# Mutations in a nanobody against a Sel1 repeat protein

The target is a Sel1 repeat family protein from Enterobacteriaceae: MIRKHNFFLLCGCVLYLLYGGTVRASTIPVAERVIQHGFPTQPAALAEVTQSLFQEYSRSDNPLSLVFYAYGMLRQADYFLTASDLIRASEYAKTGFFYLDEAVELHEDDPKIRYLRARVDAWLASDLGRCVITLNDTALMLNNAQGFSVGLVEHIKGMRYRALLSCKRSQQAKTLLSEIKKQDPDAAAALESGSAPEWDMTEVTQIVLPLVKGK

The starting binder is a nanobody (VHH) of 123 residues: EVQLVESGGGLVKPGGSLRLSCAASGFGVSRYNMAWFRQAPGKEREFVSAILRDGITYYARSVKGRFTISRDNAKNSLYLQMNSLRAEDTAVYYCAATLALFTGLGPEDFHYWGQGTLVTVSS

Co-folded model of the target and the binder:
């Protein structure tokens, strides 16, 4: 069964936003294809794109390619879990988390990289023990909330809600969900249903696209 | 070797109640994310409710407040208590399980499935 949503299933509008209506060569074309089309669902194609992202990172030193490499490794780990290959699942997950954490460590002053880590960690299985990292990441971002739009702050609160649940901080989770519900009842309902939100244009334009240009 | 067997479906009048059961074998229900899905004729399979390994529960908006998911580790079983049933609840109900990295709640995120049990809500 095909994964419900590609990471960034967007049409040519992404190219227009990237380049202001003109086309120019990119230093990270593999990451840009992932933004436009999402990750492949077929295991062989997913593996190929994931390795290309690491090669792209090695050439460009762009942290977006490294984060997308980590995402691709985690998606492959999930495939191996579904295939009952627990050894490969563990190896790929460890590699994915290592490089996700390295991306943040190398760019501690860039809240966009921290956002990308939280965006993955908040929606992973809670028994992986990453909820404390998400609590830290979301606390740092919310303490500097003026650097984010209102829409991004709402996404960050959603990720923090998930982390509070995963860390068994139920009263704090209830309080935060109530705050989210007052501001956006549909967002609160989506969180209560447990579905990871699709990437929206606010996240793409304010988090992902600035990283393509090295900001 | 992993098996999920649903039971408890049947015919019920609107406003009535049913309790679905899912007997699991080949794994412990507390070690997997467990869910109920349903499929009405001519429609896609849709999420109803889940209980994750850590005990967190989720409900589709259309059933929240009416349905309750639970599990019994001693009986290795998953349950769905369905109250205030409506005609639109008519569907085949499926038990599902997954041991996955991501916590998605679509049908594509679950890897083990039962054969289903039919629930019919009609006057």
């Amino acid at each position: 069964m095909i994964r419900k949503h590609n990471f960034f299933l967007l049409c040519g509008c992404v190219l227009y936003l990237l380049y202001g209506g003109t086309v120019r060569a990119s230093t990270i074309p593999v990451a840009e294809r992932v933004i436009q089309h999402g990750f492949p669902t077929q295991p062989a194609a997913l593996a190929e794109v994931t390795q290309s992202l690491f090669q792209e990172y090695s050439r460009s030193d762009n942290p977006l390619s490294l984060v997308f490499y980590a995402y691709g490794m985690l998606r492959q780990a999930d495939y191996f879990l579904t295939a009952s290959d627990l050894i490969r699942a563990s190896e790929y997950a460890k590699t994915g988390f290592f490089y996700l954490d390295e991306a943040v460590e190398l760019h501690e002053d860039d809240p966009k990289i921290r956002y990308l880590r939280a965006r993955v960690d908040a929606w992973l299985a809670s028994d992986l023990g990453r909820c404390v990292i998400t609590l830290n990441d979301t606390a740092l971002m919310l303490n500097n909330a003026q650097g984010f739009s209102v829409g991004l702050v709402e996404h960050i609160k959603g990720m923090r809600y998930r982390a509070l649940l995963s860390c068994k901080r139920s009263q704090q989770a209830k309080t935060l969900l109530s705050e989210i519900k007052k501001q956006d009842p549909d967002a609160a309902a989506a969180l209560e249903s447990g579905s990871a939100p699709e990437w929206d244009m606010t996240e793409v334009t304010q988090i992902v696209l600035p990283l393509v240009k090295g900001k | 070797e992993v098996q999920l067997v649903e039971s408890g479906g049947g015919l019920v009048k609107p406003g009535g109640s049913l309790r679905l059961s899912c007997a699991a074998s080949g794994f412990g229900v507390s070690r997997y994310n467990m869910a109920w899905f349903r499929q009405a004729p001519g429609k896609e399979r849709e999420f109803v409710s889940a209980i994750l390994r850590d005990g967190i529960t989720y409900y589709a908006r259309s059933v929240k407040g009416r349905f309750t998911i639970s599990r019994d580790n001693a009986k290795n079983s998953l349950y769905l208590q369905m109250n205030s049933l409506r005609a639109e609840d008519t569907a085949v109900y499926y038990c599902a399980a997954t041991l996955a990295l991501f916590t998605g709640l679509g049908p594509e995120d679950f890897h083990y499935w039962g054969q289903g049990t039919l629930v019919t809500v009609s006057s």

The site is mostly helical. The binder's CDR3 rests against hydrophobic target residues, including Leu74, Leu81, Trp123 and Leu124. CDR2 covers a more polar area around target Ser126, Asp127 and Arg162, while the framework forms salt bridges with target Asp186 and Glu192. Numbering is sequential along each chain and follows no antibody scheme.

All structures and effects on binding are computed predictions, not measurements. Each candidate mutates the running best, which at first is the starting binder.

## 1. Glu108 to Asn

Glu108, in CDR3, only grazes target Arg3. Mutating it to Asn is predicted to leave binding essentially unchanged, and the starting binder is kept. Asn108 has no lasting contact with the target, and the result suggests that the charge at this peripheral position contributes little.

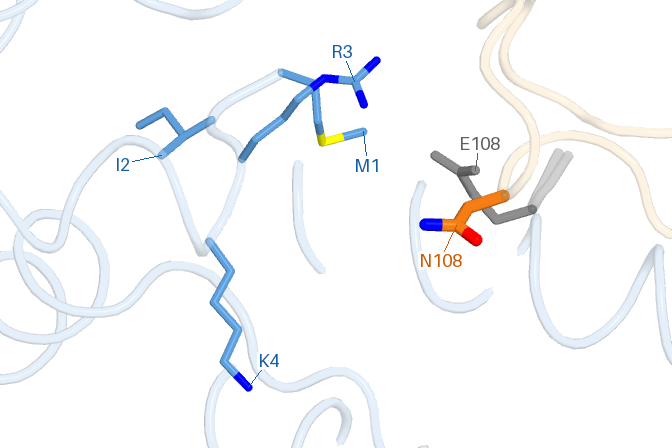
Glu108 to Asn, with the old side chain in gray, the new one in orange and target Met1, Ile2, Arg3 and Lys4 in blue. Only one of the repeated predictions is pictured each time, with dashes for its possible hydrogen bonds; the text follows the consensus of the predictions, so the two can differ.

## 2. Arg31 to Lys and Asp109 to Tyr

This candidate puts Lys in place of CDR1 Arg31, which has no stable target contact, and Tyr in place of CDR3 Asp109, which forms a salt bridge with target Arg3. It is inferior by the score. The binder cannot be placed reliably, so its new contacts are unknown. Losing the charge pair may contribute, but the two mutations are not separated.

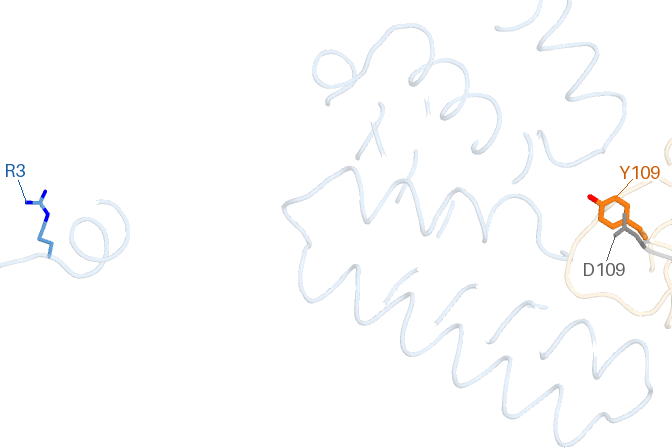
Asp109 to Tyr, shown with target Arg3.

## 3. Asp54 to Tyr

Asp54, in CDR2, hydrogen-bonds to target Ser126. Tyr in its place is predicted to impair binding severely, and no dependable complex emerges. A short carboxylate probably suits this polar spot, where a bulky ring would struggle to make the same bond.

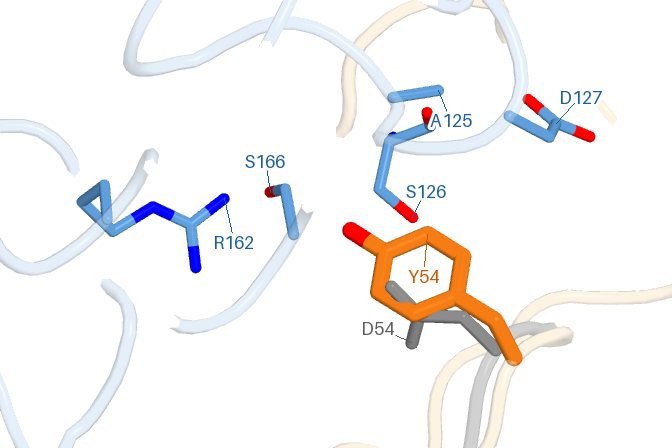
Asp54 to Tyr, overlaid on the running best's pose near target Ser126, Asp127 and Arg162.

## 4. Ile56 to Val and Tyr59 to Pro

In CDR2, Ile56 lies against target Leu165, and Tyr59 brushes target Glu192 and Ser193. With Val and Pro at these respective positions, the candidate is far inferior by the score, and its placement is uncertain. Val offers less hydrophobic surface, while Pro removes a backbone NH and may distort the strand. Either could be responsible.

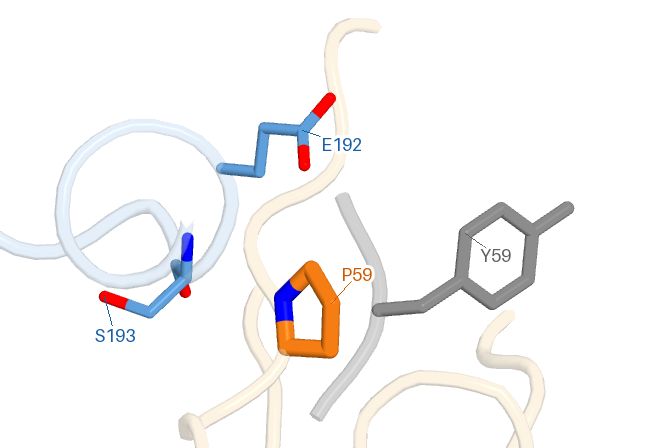
Tyr59 to Pro beside target Glu192 and Ser193.

## 5. Ile56 to Ser and Ala100 to Asn

Ile56, the partner of target Leu165, becomes Ser, and CDR3 Ala100, in light contact with target Asp78, Leu81 and Ala125, becomes Asn. Together they are predicted to impair binding greatly. No reliable pose results. Small, polar Ser is probably a poor match for a leucine, and Asn may crowd the loop, but neither is tested alone.

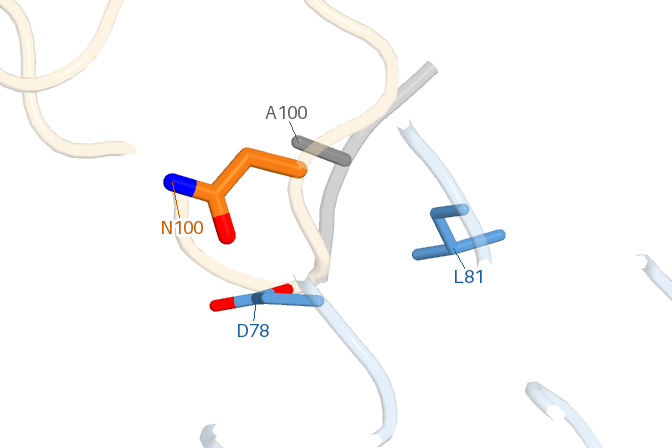
Ala100 to Asn near target Asp78 and Leu81.

## 6. Arg31 to Lys and Tyr58 to Phe

Arg31, with no stable target partner, becomes Lys. CDR2 Tyr58, which hydrogen-bonds to target Arg162 and rests on target Ser193 and Gly194, becomes Phe. The candidate is far superior by the score, and both mutations pass into the running best.

Phe58 gives up the hydrogen bond but now packs against target Arg162 and Leu165 as well as Ser193 and Gly194. Lys31 makes no steady contact, and binder Arg61 loses its salt bridge to target Asp186. Removing the hydroxyl may let the ring settle against the leucine and the arginine's aliphatic stem without burying a polar group. The contacts point to position 58, although no candidate isolates this mutation.

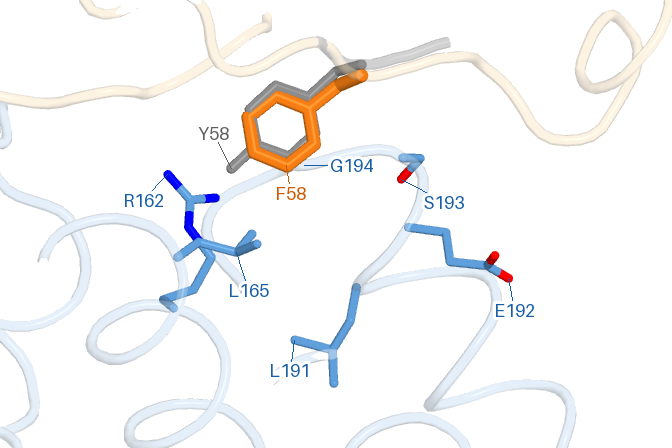
Tyr58 to Phe among target Arg162, Leu165, Ser193 and Gly194.

## 7. Asp54 to Phe and Asp109 to Ser

In the running best, Asp54 hydrogen-bonds to target Ser126 and, through its backbone, to target Lys168, while Asp109 now only skims target His5. Mutating them to Phe and Ser, respectively, is predicted to impair binding sharply. The pose is unresolved. The earlier Tyr result makes the ring at position 54 a likely cause, though Ser109 may contribute.

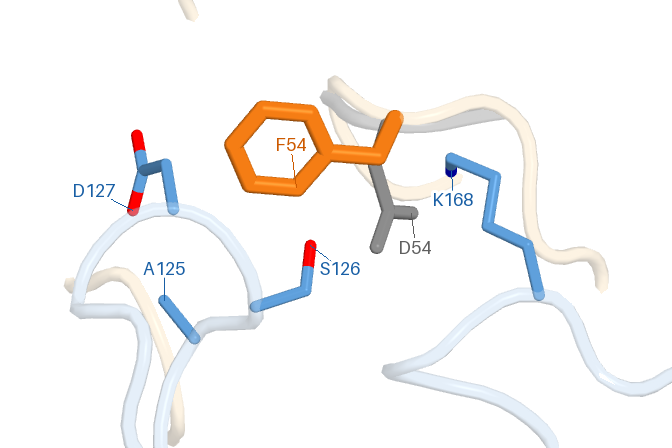
Asp54 to Phe, overlaid on the running best's pose near target Ser126, Asp127 and Lys168.

## 8. Phe102 to Lys and Thr103 to Met

In CDR3, Phe102 lies against target Leu74, Asp78 and Leu124. Thr103 hydrogen-bonds to the backbone of target Trp123 through both its own backbone and its hydroxyl, and also bonds to target Arg162. The candidate with Lys102 and Met103 is much inferior by the score and has no trustworthy pose. Plausibly, Lys brings a charge among leucines while Met forfeits the hydroxyl's bonds, but their shares are unknown.

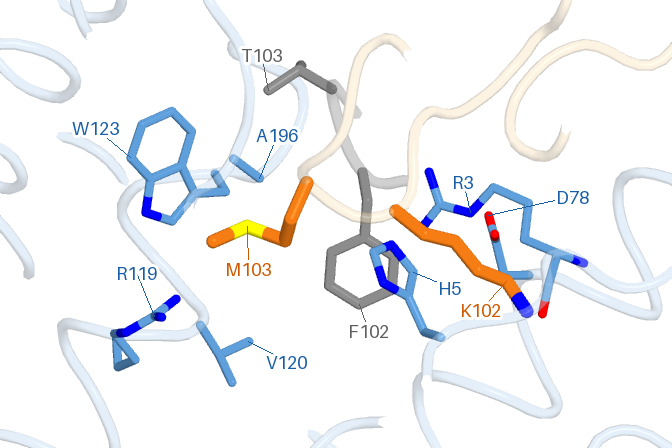
Phe102 to Lys and Thr103 to Met, overlaid on the running best's pose near target Asp78, Val120 and Trp123.

## 9. Phe58 to Met

Phe58 sits against target Arg162, Leu165, Ser193 and Gly194. Replacing it with Met is predicted to impair binding severely, and the binder is no longer placed with confidence. Hydrophobicity alone appears insufficient here: a flexible chain probably cannot stand in for the flat, rigid face that Phe and Tyr share.

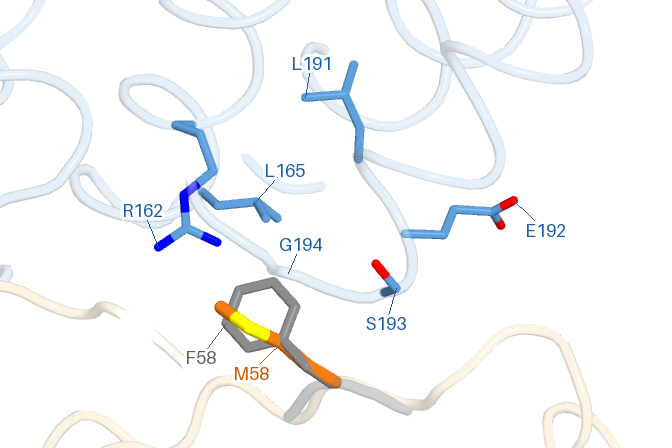
Phe58 to Met with target Arg162, Leu165, Ser193 and Gly194.

## 10. Phe102 to Met

Met replaces Phe102, whose ring contacts target Leu74, Asp78 and Leu124. By the score, this candidate is inferior to the running best. Met102 lies against target Phe7 and Val120 instead. These alternative hydrophobic contacts apparently do not make up for the ring's fit against the leucines.

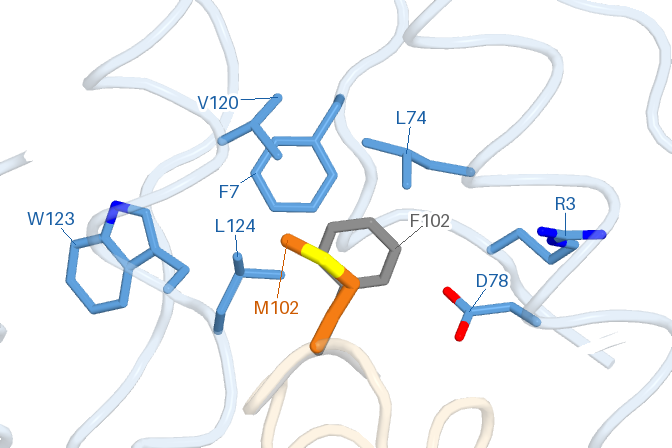
Phe102 to Met among target Phe7, Leu74, Asp78, Val120 and Leu124.

## 11. Asp54 to Tyr and Ile56 to Phe

Asp54, bonded to target Ser126 and Lys168, becomes Tyr, and Ile56, resting on target Leu165, becomes Phe. The pair is predicted to impair binding greatly and yields no reliable complex. Tyr54 alone had a similar effect in the starting binder, so this result says little about Phe56.

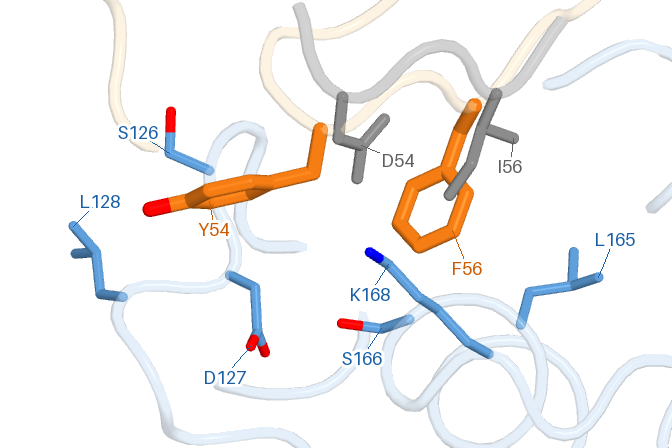
Asp54 to Tyr and Ile56 to Phe near target Ser126, Leu165 and Lys168.

## 12. Phe58 to Asp and Tyr59 to Asp

Asp replaces both Phe58, which covers target Arg162, Leu165, Ser193 and Gly194, and Tyr59, which lightly touches target Glu192 and Ser193. The candidate is far inferior by the score, with an uncertain pose. Loss of the ring at position 58 may be enough to explain this, and the added negative charges could also repel target Glu192.

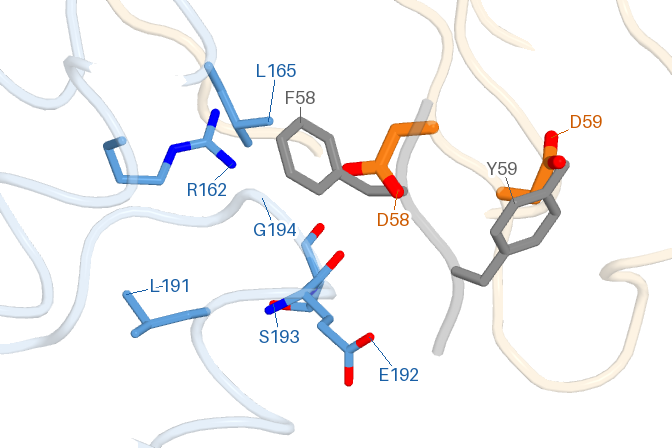
Phe58 to Asp and Tyr59 to Asp with target Arg162, Leu165, Glu192 and Ser193.

## 13. Thr98 to Val

Thr98, near the start of CDR3, has no persistent target contact. Mutating it to Val is predicted to improve binding, and this candidate becomes the running best.

Val98 makes no steady contact either, but the interface grows elsewhere. Binder Tyr59 forms a backbone-to-backbone hydrogen bond with target Glu192, binder Arg61 regains its salt bridge to target Asp186, and binder Phe102 reaches target Tyr71. Val keeps the branched shape of Thr, with a methyl in place of the hydroxyl. It may settle the base of the loop and thereby adjust how the binder sits, although the contacts do not establish this.

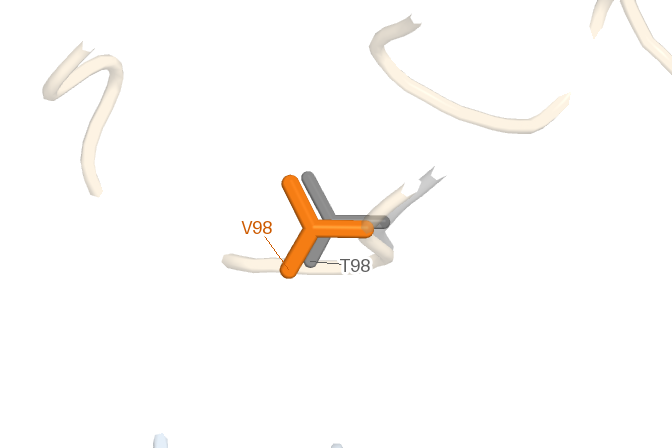
Thr98 to Val, with no target residue close enough to be drawn.

## 14. Phe58 to Pro and Leu105 to Val

Phe58, against target Arg162, Leu165, Ser193 and Gly194, becomes Pro, and CDR3 Leu105, also against target Gly194, becomes Val. These mutations are predicted to impair binding severely. The new contacts cannot be read with confidence. Both smaller side chains probably withdraw packing from the same patch, and Pro may also strain the backbone.

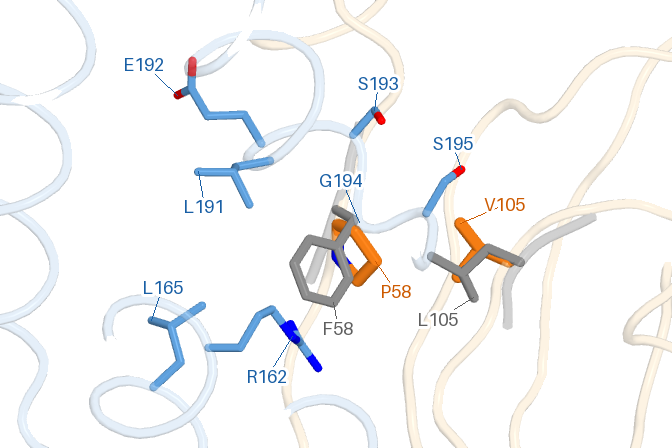
Phe58 to Pro and Leu105 to Val around target Arg162, Leu165 and Gly194.

## 15. Leu99 to Trp and Thr103 to Phe

In CDR3, Leu99 rests on target Leu81, while Thr103 hydrogen-bonds to target Trp123 and Arg162 and packs against target Trp123 and Ala125. With Trp99 and Phe103, the candidate is much inferior by the score and lacks a dependable pose. Either ring may be too large. As with Met103, the hydroxyl is lost, but again a second mutation obscures the cause.

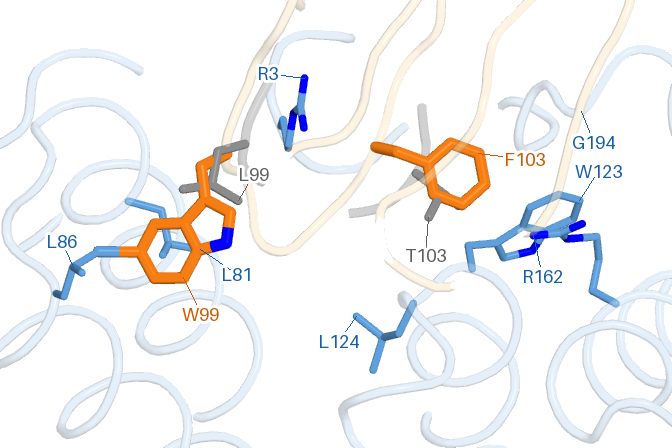
Leu99 to Trp and Thr103 to Phe near target Leu81, Trp123 and Arg162.

## 16. Gly104 to Tyr and Asp109 to Phe

Tyr replaces CDR3 Gly104, which has no steady target contact, and Phe replaces Asp109, which now grazes target Lys4. The combination is predicted to impair binding greatly, and its placement is unreliable. The sparse original contacts do not explain this. Gly may permit a loop shape or close approach that Tyr cannot.

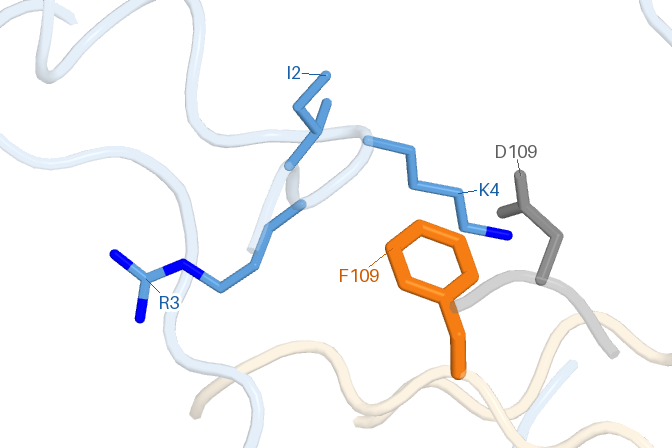
Asp109 to Phe, overlaid on the running best's pose beside target Ile2, Arg3 and Lys4.

## 17. Ala100 to Ser and Asp109 to Tyr

Ala100, marginally in contact with target Asp78, Leu81 and Ala125, becomes Ser, and Asp109, just touching target Lys4, becomes Tyr. The candidate is inferior by the score. Ser100 gains a hydrogen bond to target Asp78, and Tyr109 brushes target His5. However, binder Lys64 and Phe102 lose their packing against target Glu192 and Tyr71, respectively. These losses may outweigh the new bond, and either mutation could cause them.

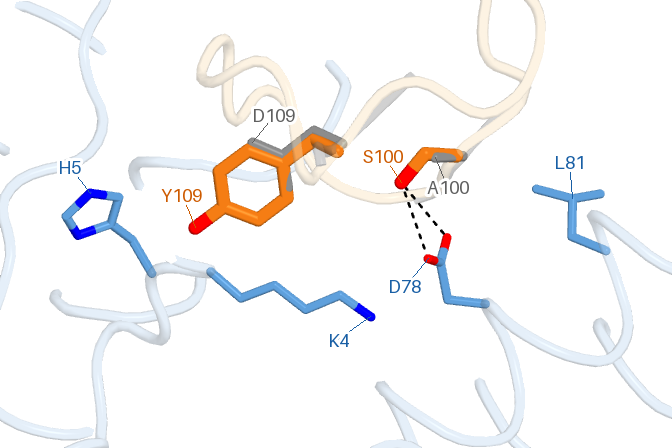
Ala100 to Ser and Asp109 to Tyr with target Lys4, His5, Asp78 and Leu81.

## 18. Asp54 to Glu

Asp54 packs against and hydrogen-bonds to target Ser126, and its backbone bonds to target Lys168. Lengthening it to Glu is predicted to impair binding. Glu54 still touches target Ser126 but makes neither hydrogen bond, and binder Phe102 loses contact with target Tyr71. Since the charge is unchanged, side-chain length appears to matter: the extra methylene probably carries the carboxylate out of position.

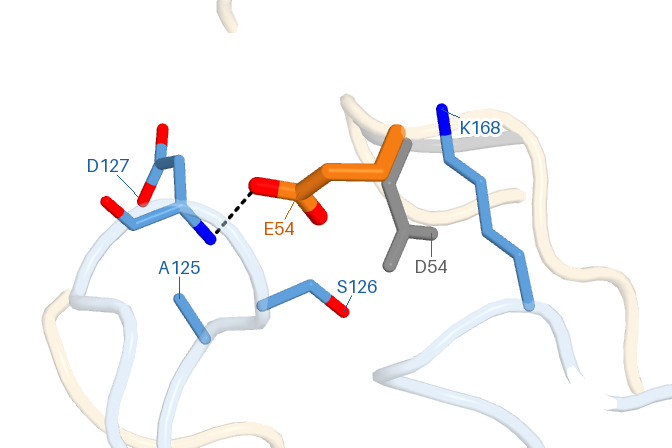
Asp54 to Glu near target Ser126, Asp127 and Lys168.

## The best design and what the target favors

Candidate 13 is the best overall. It carries Arg31 to Lys, Tyr58 to Phe and Thr98 to Val, is far superior to the starting binder by the score, and has a confidently predicted interface.

Its sequence is: EVQLVESGGGLVKPGGSLRLSCAASGFGVSKYNMAWFRQAPGKEREFVSAILRDGITFYARSVKGRFTISRDNAKNSLYLQMNSLRAEDTAVYYCAAVLALFTGLGPEDFHYWGQGTLVTVSS

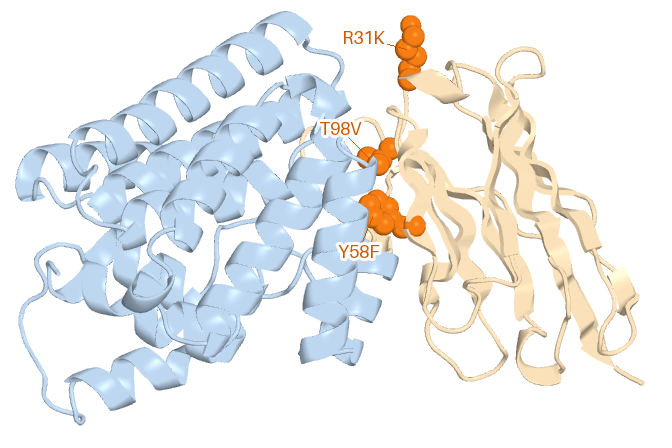
The final complex, with the target in pale blue, the binder in pale orange and the mutated side chains Lys31, Phe58 and Val98 as orange spheres.

In CDR2, the predictions favor a short carboxylate at position 54, facing target Ser126, and an aromatic ring at 58, apparently best without a hydroxyl, against target Arg162 and Leu165. Binder Ile56 adds hydrophobic contact with the same leucine. Around them, binder Arg53, Arg61 and Lys64 pair with target Asp127, Asp186 and Glu192, respectively, although no candidate mutates these three.

In CDR3, the favored design presents Leu99, Leu101 and Phe102 to the target's leucine-rich surface, with Phe preferred over Met at 102. Binder Leu101 and Thr103 bond to the target backbone, and the small hydroxyl-bearing side chain at 103 appears well matched to target Trp123 and Arg162. Val is preferred over Thr at 98, probably through an indirect effect.

The predictions argue against lengthening Asp54 or trading the rings at 58 and 102 for flexible chains. Less certainly, because the mutations come in pairs, they disfavor Pro or Asp at 58 and 59, smaller residues at 56, added bulk at 99, 103 and 104, and replacement of Asp109. Overall, they favor closely fitted hydrophobic side chains beside short polar ones, and an added hydrogen bond does not guarantee a better design.